The starting design was a helical minibinder of 88 residues, modelled against an (S)-ureidoglycine aminohydrolase cupin domain-containing protein from Actinomycetes.

Target sequence: MVDHELALPQTMPLEPLPADQVLQGSPLAGTVPLTTVADTEVGVWEMTPGVCTDVETDEVFVVLSGSATVQFEDGTAVELGPGSVVRLYEGEHTTWTVRETLRKIYLA

Starting binder: SARRKAMLLLRNEEFERILEQAEEQAPEFDPEEYELMKSLIRDAFPGLSDEEVRELAAILLVFAEDELGEAKRRRKARREAAKKKRSS

Computed backbone of the complex, before any changes:
């Protein structure tokens, strides 16, 4: 059956991350919003290999594909792969090490 | 602690309660929103069973509605109080 009401994007419109967020490589990233449920945006985010930092907002995501490690301020790290479900909290400072292009569905 | 939260969201005892809540609240989900989430999960993970797709979609929807669920409860309580005041 091939009838889909809404499908995940095949390709992502990606742009270089801001230089002050990049620690290694030349990662590209982008976001495609898909819909809103319960006043929460649902979309797709993708980042190509590289290392970057970010300051998070309240979010839940599930990893669709890729391989990465996200490290939090307290030094703990989480390994990400397809099926990983993670809750991010407003104001958290994170470091993302993406080894294989990471794509996730986010709700924020 | 963030590592624990991220790796064990689906295996956490709190998450088990979210799964139970999701099953109880499924009739109250907006059917279009629930079908949309299931469609996205199924597209992303074609190897998941129908039950796994339903559970993951429901977990994500419960999270999205967490604070909205509180707002819905407050609005419902105000409407019920208003009805009693007007009908008496």
């Amino acid at each position: 059956m091939v009838d889909h009401e809404l499908a995940l994007p095949q390709t992502m419109p990606l742009e270089p991350l801001p230089a002050d967020q990049v620690l290694q490589g030349s990662p590209l990233a982008g976001t495609v919003p898909l819909t809103t449920v319960a006043d929460t945006e649902v979309g797709v985010w993708e980042m190509t290999p590289g290392v970057c930092t970010d300051v998070e907002t309240d979010e839940v995501f599930v990893v669709l594909s890729g391989s990465a490690t996200v490290q939090f301020e307290d030094g703990t790290a989480v390994e990400l792969g397809p099926g990983s479900v993670v809750r991010l909290y407003e104001g958290e400072h994170t470091t993302w090490t993406v080894r294989e292009t990471l794509r996730k569905i986010y709700l924020a | 602690s963030a590592r624990r939260k991220a790796m064990l969201l689906l295996r956490n005892e709190e998450f088990e309660r979210i799964l139970e809540q999701a099953e109880e609240q499924a009739p109250e989900f907006d059917p279009e929103e629930y079908e949309l989430m299931k469609s996205l999960i199924r597209d992303a993970f074609p190897g998941l069973s129908d039950e796994e797709v339903r559970e993951l979609a429901a977990i994500l929807l419960v999270f999205a509605e967490d604070e909205l669920g509180e707002a819905k409860r407050r609005r419902k309580a105000r409407r019920e109080a208003a009805k009693k005041k007007r009908s008496s």

The binder's third and fourth helices lay across the target's strands, meeting a greasy surface that included target Val37, Val42, Val60, Val62, Leu64 and Leu107. A loop near the binder's N-terminus rested beside target Val85. Every structure and binding effect described here is a computational prediction, with no laboratory measurement behind it. Each variant was made from the best design up to that point, called the parent sequence.

## Variant 1: L61F

Binder Leu61, in the fourth helix, packed against target Val37. Against the parent sequence, L61F was predicted to give a poorer binder. No reliable pose emerged, so there were no new contacts to read, but a rigid ring may have been too bulky here.

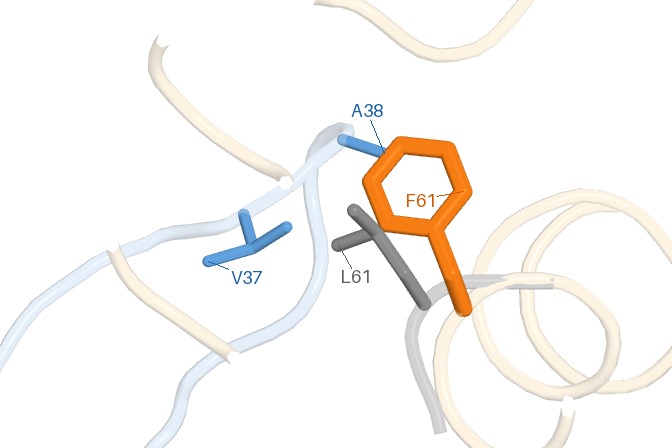
L61F beside target Val37 and Ala38, with the old side chain in gray, the new one in orange and target residues in blue. Dashes in these pictures mark polar contacts in a single prediction; the discussion ignores those that don't recur across predictions.

## Variant 2: L36I+L40Q+F63E

In the binder's third helix, Leu36 touched target Leu6 and Thr35, and Leu40 touched target Leu8. Binder Phe63, in the fourth, lay on target Val60 and Arg87. With L36I+L40Q+F63E, the binder was expected to grip the target far worse. The model could not place it with confidence. Making two greasy contacts polar was a plausible cause, though no single swap could be blamed.

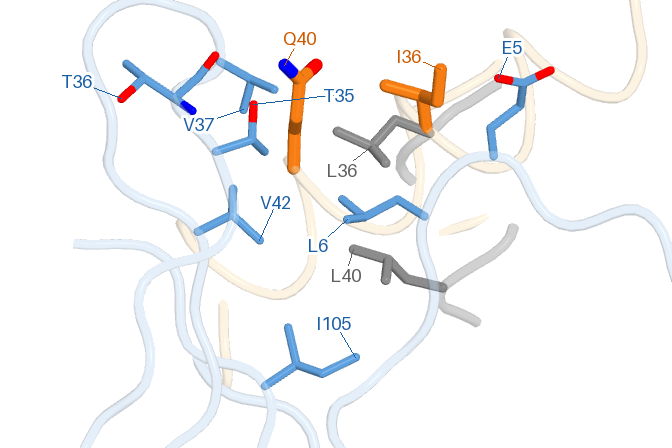
L40Q and L36I overlaid on the parent's pose, near target Leu6, Thr35, Val37 and Val42.

## Variant 3: L8F

Binder Leu8, in the N-terminal loop, had no lasting contact with the target. With L8F, the modelled binder held the target more firmly. The new ring only grazed target Val85, too little to explain the gain, though it may have helped settle the loop. L8F was carried into the parent sequence.

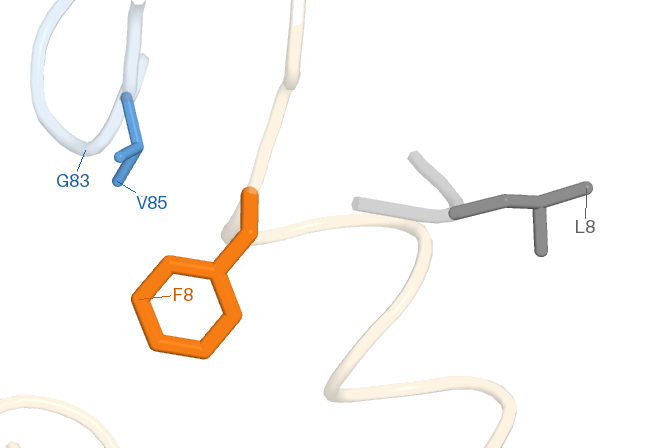
L8F in an overlay of the two binders, with target Gly83 and Val85.

## Variant 4: M7D

Next door in the loop, binder Met7 brushed target Gly83 and Ser84. In the M7D variant, predicted recognition of the target was poorer than in the parent sequence. Asp7 skimmed target Ser84 and Val85, while binder Phe8 gained a contact with target Gly83. Perhaps a charge with no partner was costly so near the target's surface.

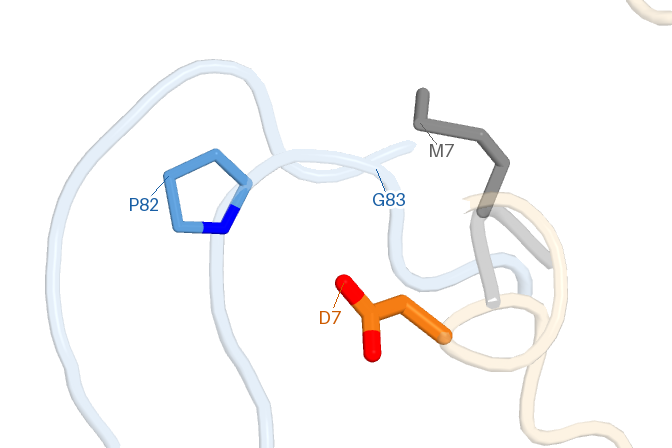
M7D near target Pro82 and Gly83.

## Variant 5: F63Y

This swap added a hydroxyl to binder Phe63, the ring resting on target Val60 and Arg87. The F63Y variant was computed to bind less tightly than the parent sequence. Tyr63 kept the valine contact but lost the arginine. The hydroxyl found no hydrogen-bond partner on the target, suggesting that a polar tip suited this spot poorly.

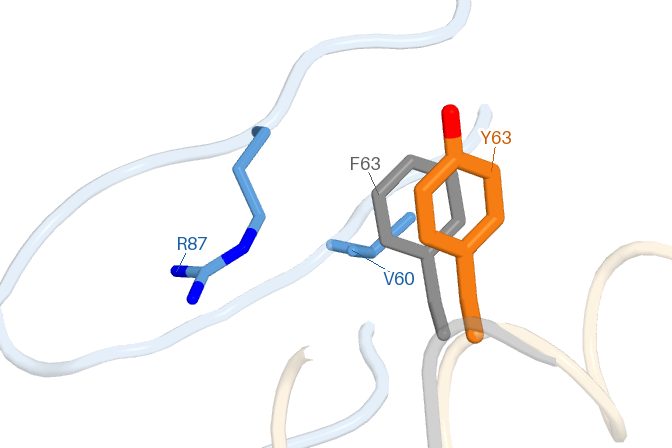
F63Y with target Val60 and Arg87.

## Variant 6: A64V

Binder Ala64, in the fourth helix, sat against target Thr40. A64V was predicted to leave a much poorer binder than the parent sequence, with no dependable pose. The helix probably came too close to the target here to fit a branched side chain, and valine is also less comfortable in a helix than alanine.

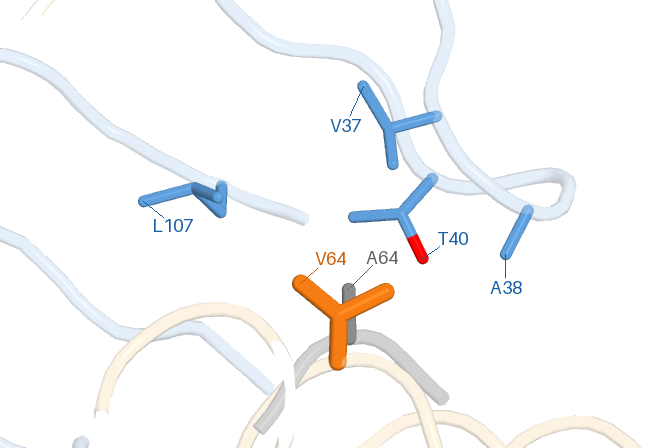
A64V among target Val37, Ala38, Thr40 and Leu107.

## Variant 7: L36T

Here binder Leu36, which packed on target Leu6 and Thr35, was swapped alone. With L36T, the binder was expected to grip the target about the same. Thr36 made only glancing contact with those two residues, and binder Ala44 came away from target Leu64. The leucine's packing seemed to contribute little, so the parent sequence was kept.

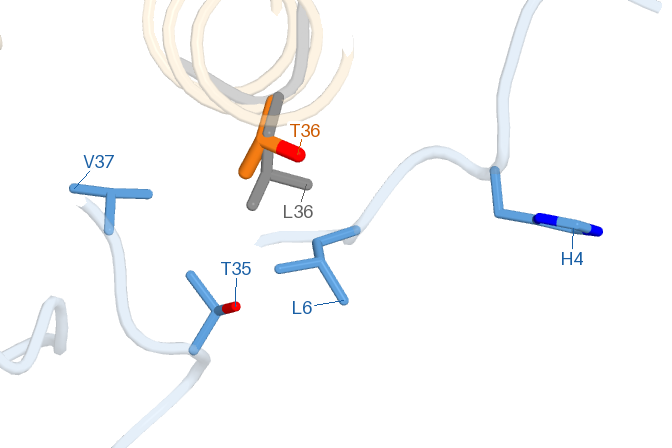
L36T near target His4, Leu6, Thr35 and Val37.

## Variant 8: E33L+D43V+A64Q

Two acids in the binder's third helix hydrogen-bonded to the target's backbone: Glu33 at Ala38 and Asp43 at Leu8. They also packed on target Val37 and Leu8, respectively, while binder Ala64 touched target Thr40. With E33L+D43V+A64Q, the binder's predicted hold on the target was far weaker, and its position became uncertain. Leucine and valine side chains cannot make those hydrogen bonds, and glutamine may have crowded position 64. Any of the three could have been responsible.

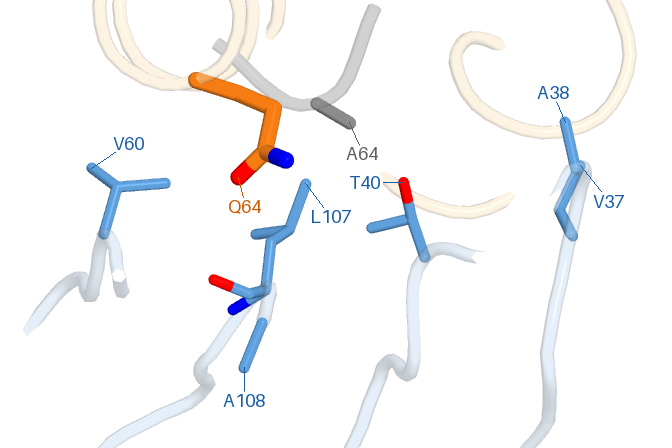
A64Q among target Val37, Thr40, Val60 and Leu107.

## Variant 9: R11M+L68Q+K72E

Binder Arg11, in the N-terminal loop, packed on target Phe72 and formed a salt bridge with target Glu92. In the binder's fourth helix, Leu68 touched target Asp58, Glu59 and Leu107, while Lys72 hydrogen-bonded to target Thr40 and the backbone of Asp39 and Ala108.

In the R11M+L68Q+K72E variant, computed recognition of the target was poorer than in the parent sequence. The binder adopted another pose, with Met11 on target Leu8 and Pro9, Gln68 just reaching target Pro82, and Glu72 making no stable contact. Removing positive charge and adding an acid near an acidic patch may have hurt, but the swaps could not be separated.

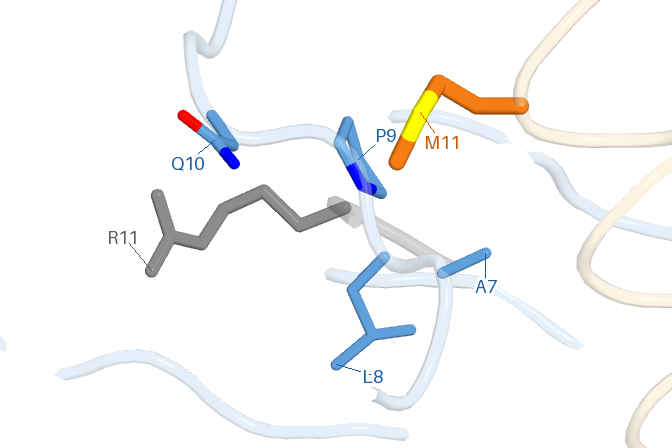
R11M in an overlay of the two binders, with target Ala7, Leu8, Pro9 and Gln10.

## Variant 10: R11N+E14W+F63I

These swaps replaced binder Arg11, with its contacts to target Phe72 and Glu92; Glu14, in the second helix, which grazed target Tyr89; and Phe63, on target Val60 and Arg87. The R11N+E14W+F63I variant was predicted to bind about as tightly as the parent sequence, and was not kept.

Asn11 lost touch with the target, Ile63 retained only target Val60, and Trp14 lay against target Arg87. Binder Leu10 gained target Val86, while binder Ala44 lost target Leu64. Gains and losses may have cancelled, but neither the arginine at 11 nor a ring at 63 looked essential.

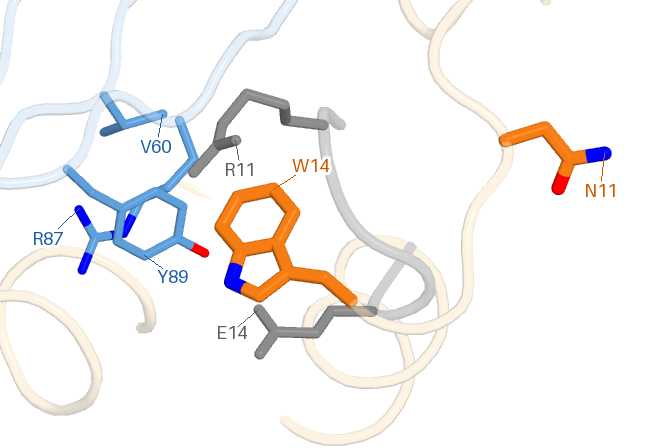
R11N and E14W in an overlay of the two binders, with target Val60, Arg87 and Tyr89.

## Variant 11: A44G

Binder Ala44, at the end of the third helix, packed against target Leu64. Against the parent sequence, A44G was predicted to make a better binder. Gly44 only brushed target Leu8 and Leu64. Elsewhere, binder Met7 and Leu9 gained contacts with target Gly83 and Ser84, and binder Lys72 lost its hydrogen bond to target Thr40. Dropping the methyl group, or freeing the backbone at the helix end, may have let the binder settle differently. A44G joined L8F in the parent sequence.

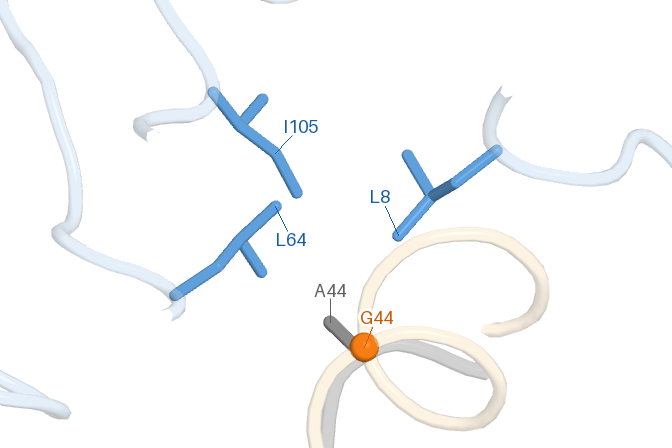
A44G with target Leu8, Leu64 and Ile105.

## Variant 12: N12E+F15Y+E65K

Binder Asn12, in the N-terminal loop, hydrogen-bonded to target Tyr89. Binder Phe15, in the second helix, touched target Val85, and Glu65, in the fourth, touched target Ala38. With N12E+F15Y+E65K, the modelled binder gripped the target about the same. Glu12 and Tyr15 made no consistent contact, and Lys65 only skimmed target Ala38. The original contacts appeared dispensable, and the parent sequence stood.

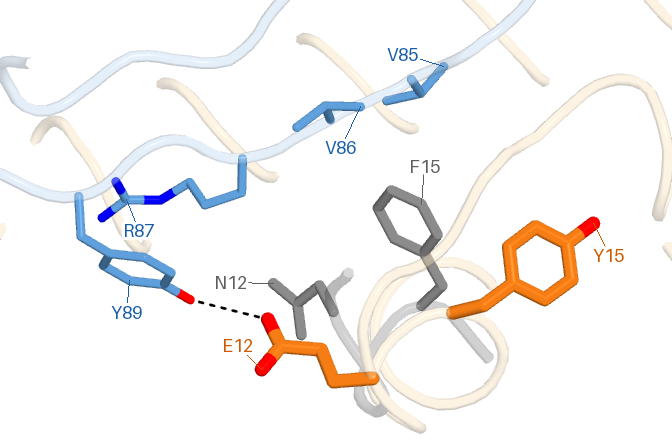
N12E and F15Y near target Val85, Val86, Arg87 and Tyr89.

## Variant 13: L36A

This swap cut binder Leu36, still on target Leu6 and Thr35, back to a methyl group. With L36A, the binder was expected to hold the target about as firmly. Ala36 grazed target Leu6. Binder Met37 and Leu40 picked up target Leu107 and Ala7, respectively, while binder Met7 slipped from target Gly83. As with threonine, the interface seemed able to spare the leucine, but the swap was not adopted.

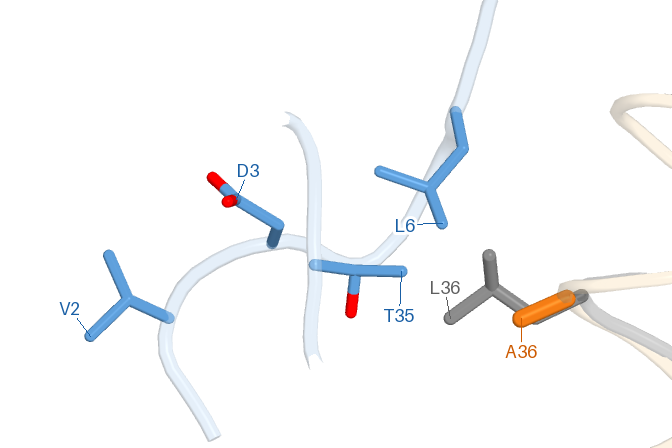
L36A near target Val2, Asp3, Leu6 and Thr35.

## Variant 14: E32R+F63L+E67M

Binder Glu32, in the third helix, lightly touched target Val2 and His4. In the fourth helix, binder Phe63 lay on target Val60 and Arg87, and binder Glu67 formed a salt bridge with that same arginine. In the E32R+F63L+E67M variant, predicted recognition of the target improved over the parent sequence.

Arg32 merely brushed target Val2, and Leu63 kept target Val60. Met67 packed against target Asp58, Glu59, Arg87 and Ala108, while binder Glu70 took over the salt bridge. Binder Leu68 moved from target Asp58 and Glu59 to Asp39, binder Met37 gained target Leu107, and binder Leu9 lost target Ser84. A flexible, neutral chain may have fitted beside the target's acids better than glutamate did, though no swap could take sole credit. All three were carried forward.

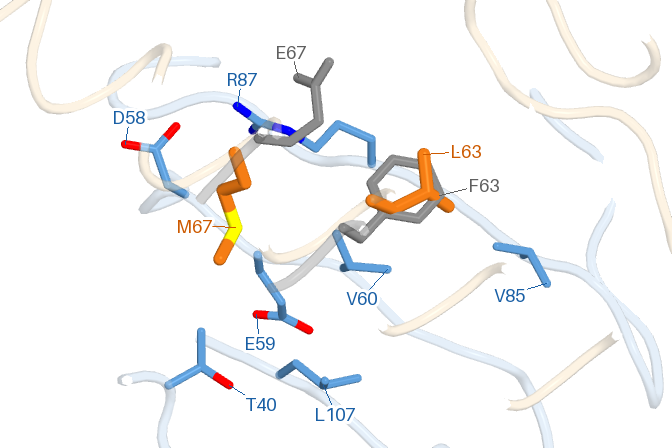
E67M and F63L among target Asp58, Glu59, Val60, Arg87 and Leu107.

## Variant 15: R11S

In this parent sequence, binder Arg11 no longer had a persistent target contact. The R11S variant was computed to bind far less tightly than its parent. Ser11 made no steady contact either, yet the binder took a different pose. The contacts did not explain the loss.

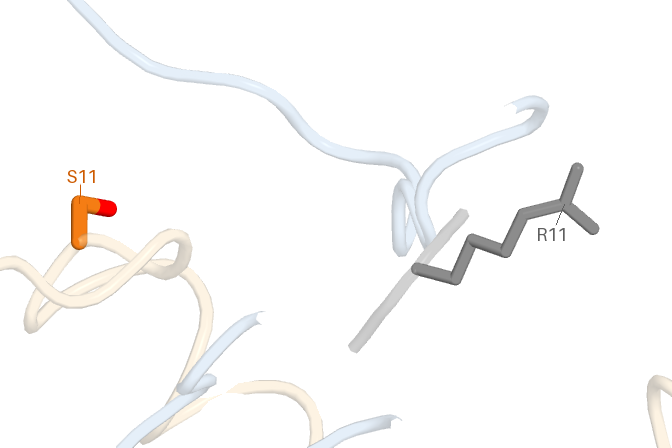
R11S in an overlay of the two binders, with no target residue close enough to draw.

## Variant 16: R11E

This swap reversed the charge of the same unengaged loop residue, binder Arg11. Against the parent sequence, R11E was predicted to leave binding about unchanged, and it was not kept. Glu11 also stayed clear of the target. Positive charge here seemed unnecessary, so its removal could not by itself account for the serine result.

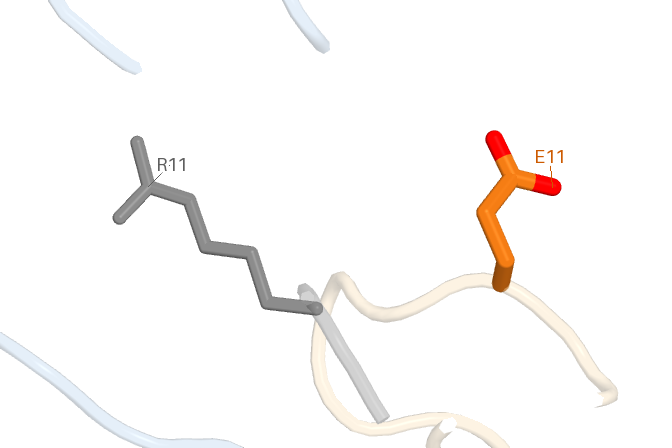
R11E in an overlay of the two binders, with no target residue within drawing range.

## Variant 17: M7T+R32L+M67Y

Binder Met7 and Arg32 lightly touched target Gly83 and Val2, respectively, while binder Met67 packed on target Asp58, Glu59, Arg87 and Ala108. With M7T+R32L+M67Y, the binder's predicted grip on the target was much worse. In a changed pose, Thr7 and Leu32 had no regular contacts, and Tyr67 landed on target Leu8 and Leu64. The ring may not have fitted methionine's niche, but the other swaps could also have contributed.

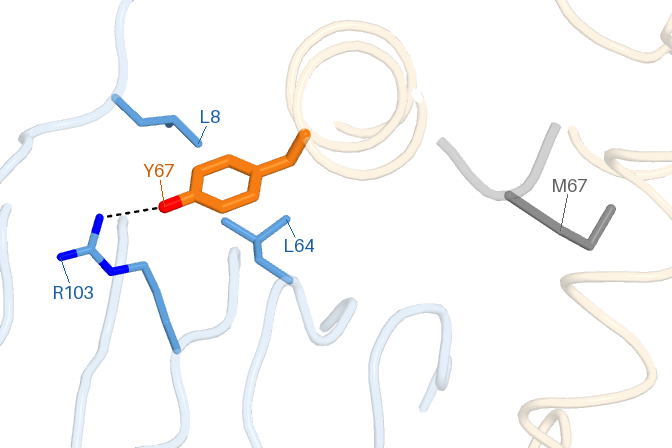
M67Y in an overlay of the two binders, with target Leu8, Leu64 and Arg103.

## Variant 18: M67V

Binder Met67 was now swapped alone, in its niche among target Asp58, Glu59, Arg87 and Ala108. With M67V, the modelled binder held the target less firmly. The pose shifted, putting Val67 on target Pro82. Binder Leu56 and Leu68 lost target Val62 and Thr40, respectively, and the salt bridge from binder Glu70 to target Arg87 broke. Being greasy was apparently not enough, since valine lacks methionine's reach and flexibility.

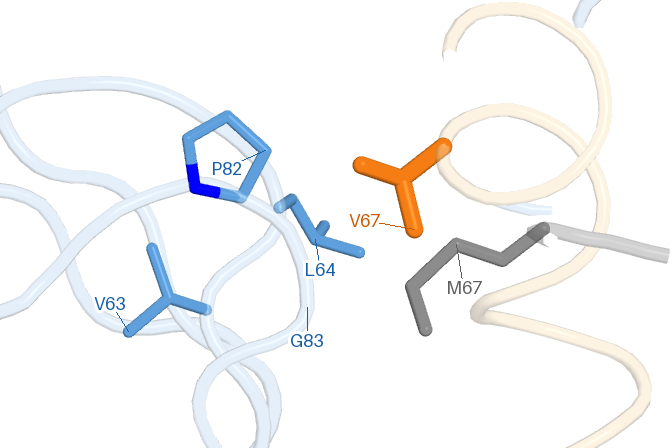
M67V in an overlay of the two binders, with target Val63, Leu64, Pro82 and Gly83.

## What this target wants

The best design was variant 14, carrying L8F+E32R+A44G+F63L+E67M. It was predicted to bind far better than the starting design, with a confidently modelled interface.

Final binder: SARRKAMFLLRNEEFERILEQAEEQAPEFDPREYELMKSLIRDGFPGLSDEEVRELAAILLVLAEDMLGEAKRRRKARREAAKKKRSS

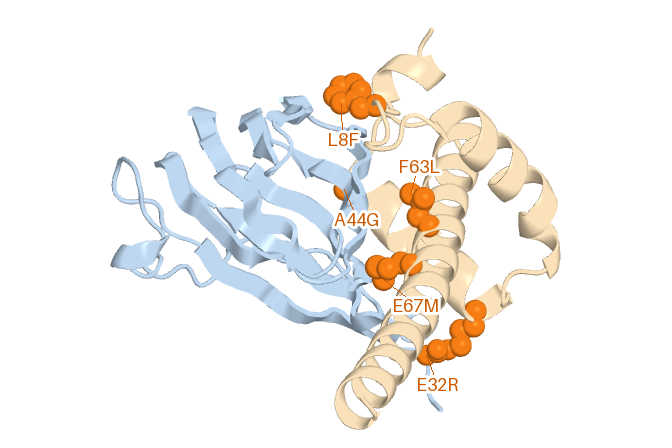
The final complex, with the target in pale blue, the binder in pale orange and side chains that differ from the start as orange spheres.

The predictions favored a greasy center. Binder Met37, Phe45, Leu56, Leu60 and Leu63 covered the target surface formed by Val37, Val42, Val60, Val62, Leu64, Val85 and Leu107. Binder Phe8 made a backbone hydrogen bond to target Gly83, and binder Leu10 packed on target Val85. The models preferred a long, flexible, neutral side chain at binder position 67, and small ones at 44 and 64, namely glycine and alanine.

Polar contacts ringed that center. Binder Glu33 and Asp43 hydrogen-bonded to the target's backbone, binder Glu70 paired with target Arg87, and binder Arg74 and Arg78 met target Glu90, with Arg74 also reaching Asp58. None of these was tested alone, so their case rests mainly on the modelled structure.

On the binder, the predictions argued against extra bulk at 61 and 64, a polar tip at 63, aspartate at 7, valine at 67 and, for unclear reasons, serine at 11. Position 36 looked forgiving, accepting threonine or alanine with little predicted change.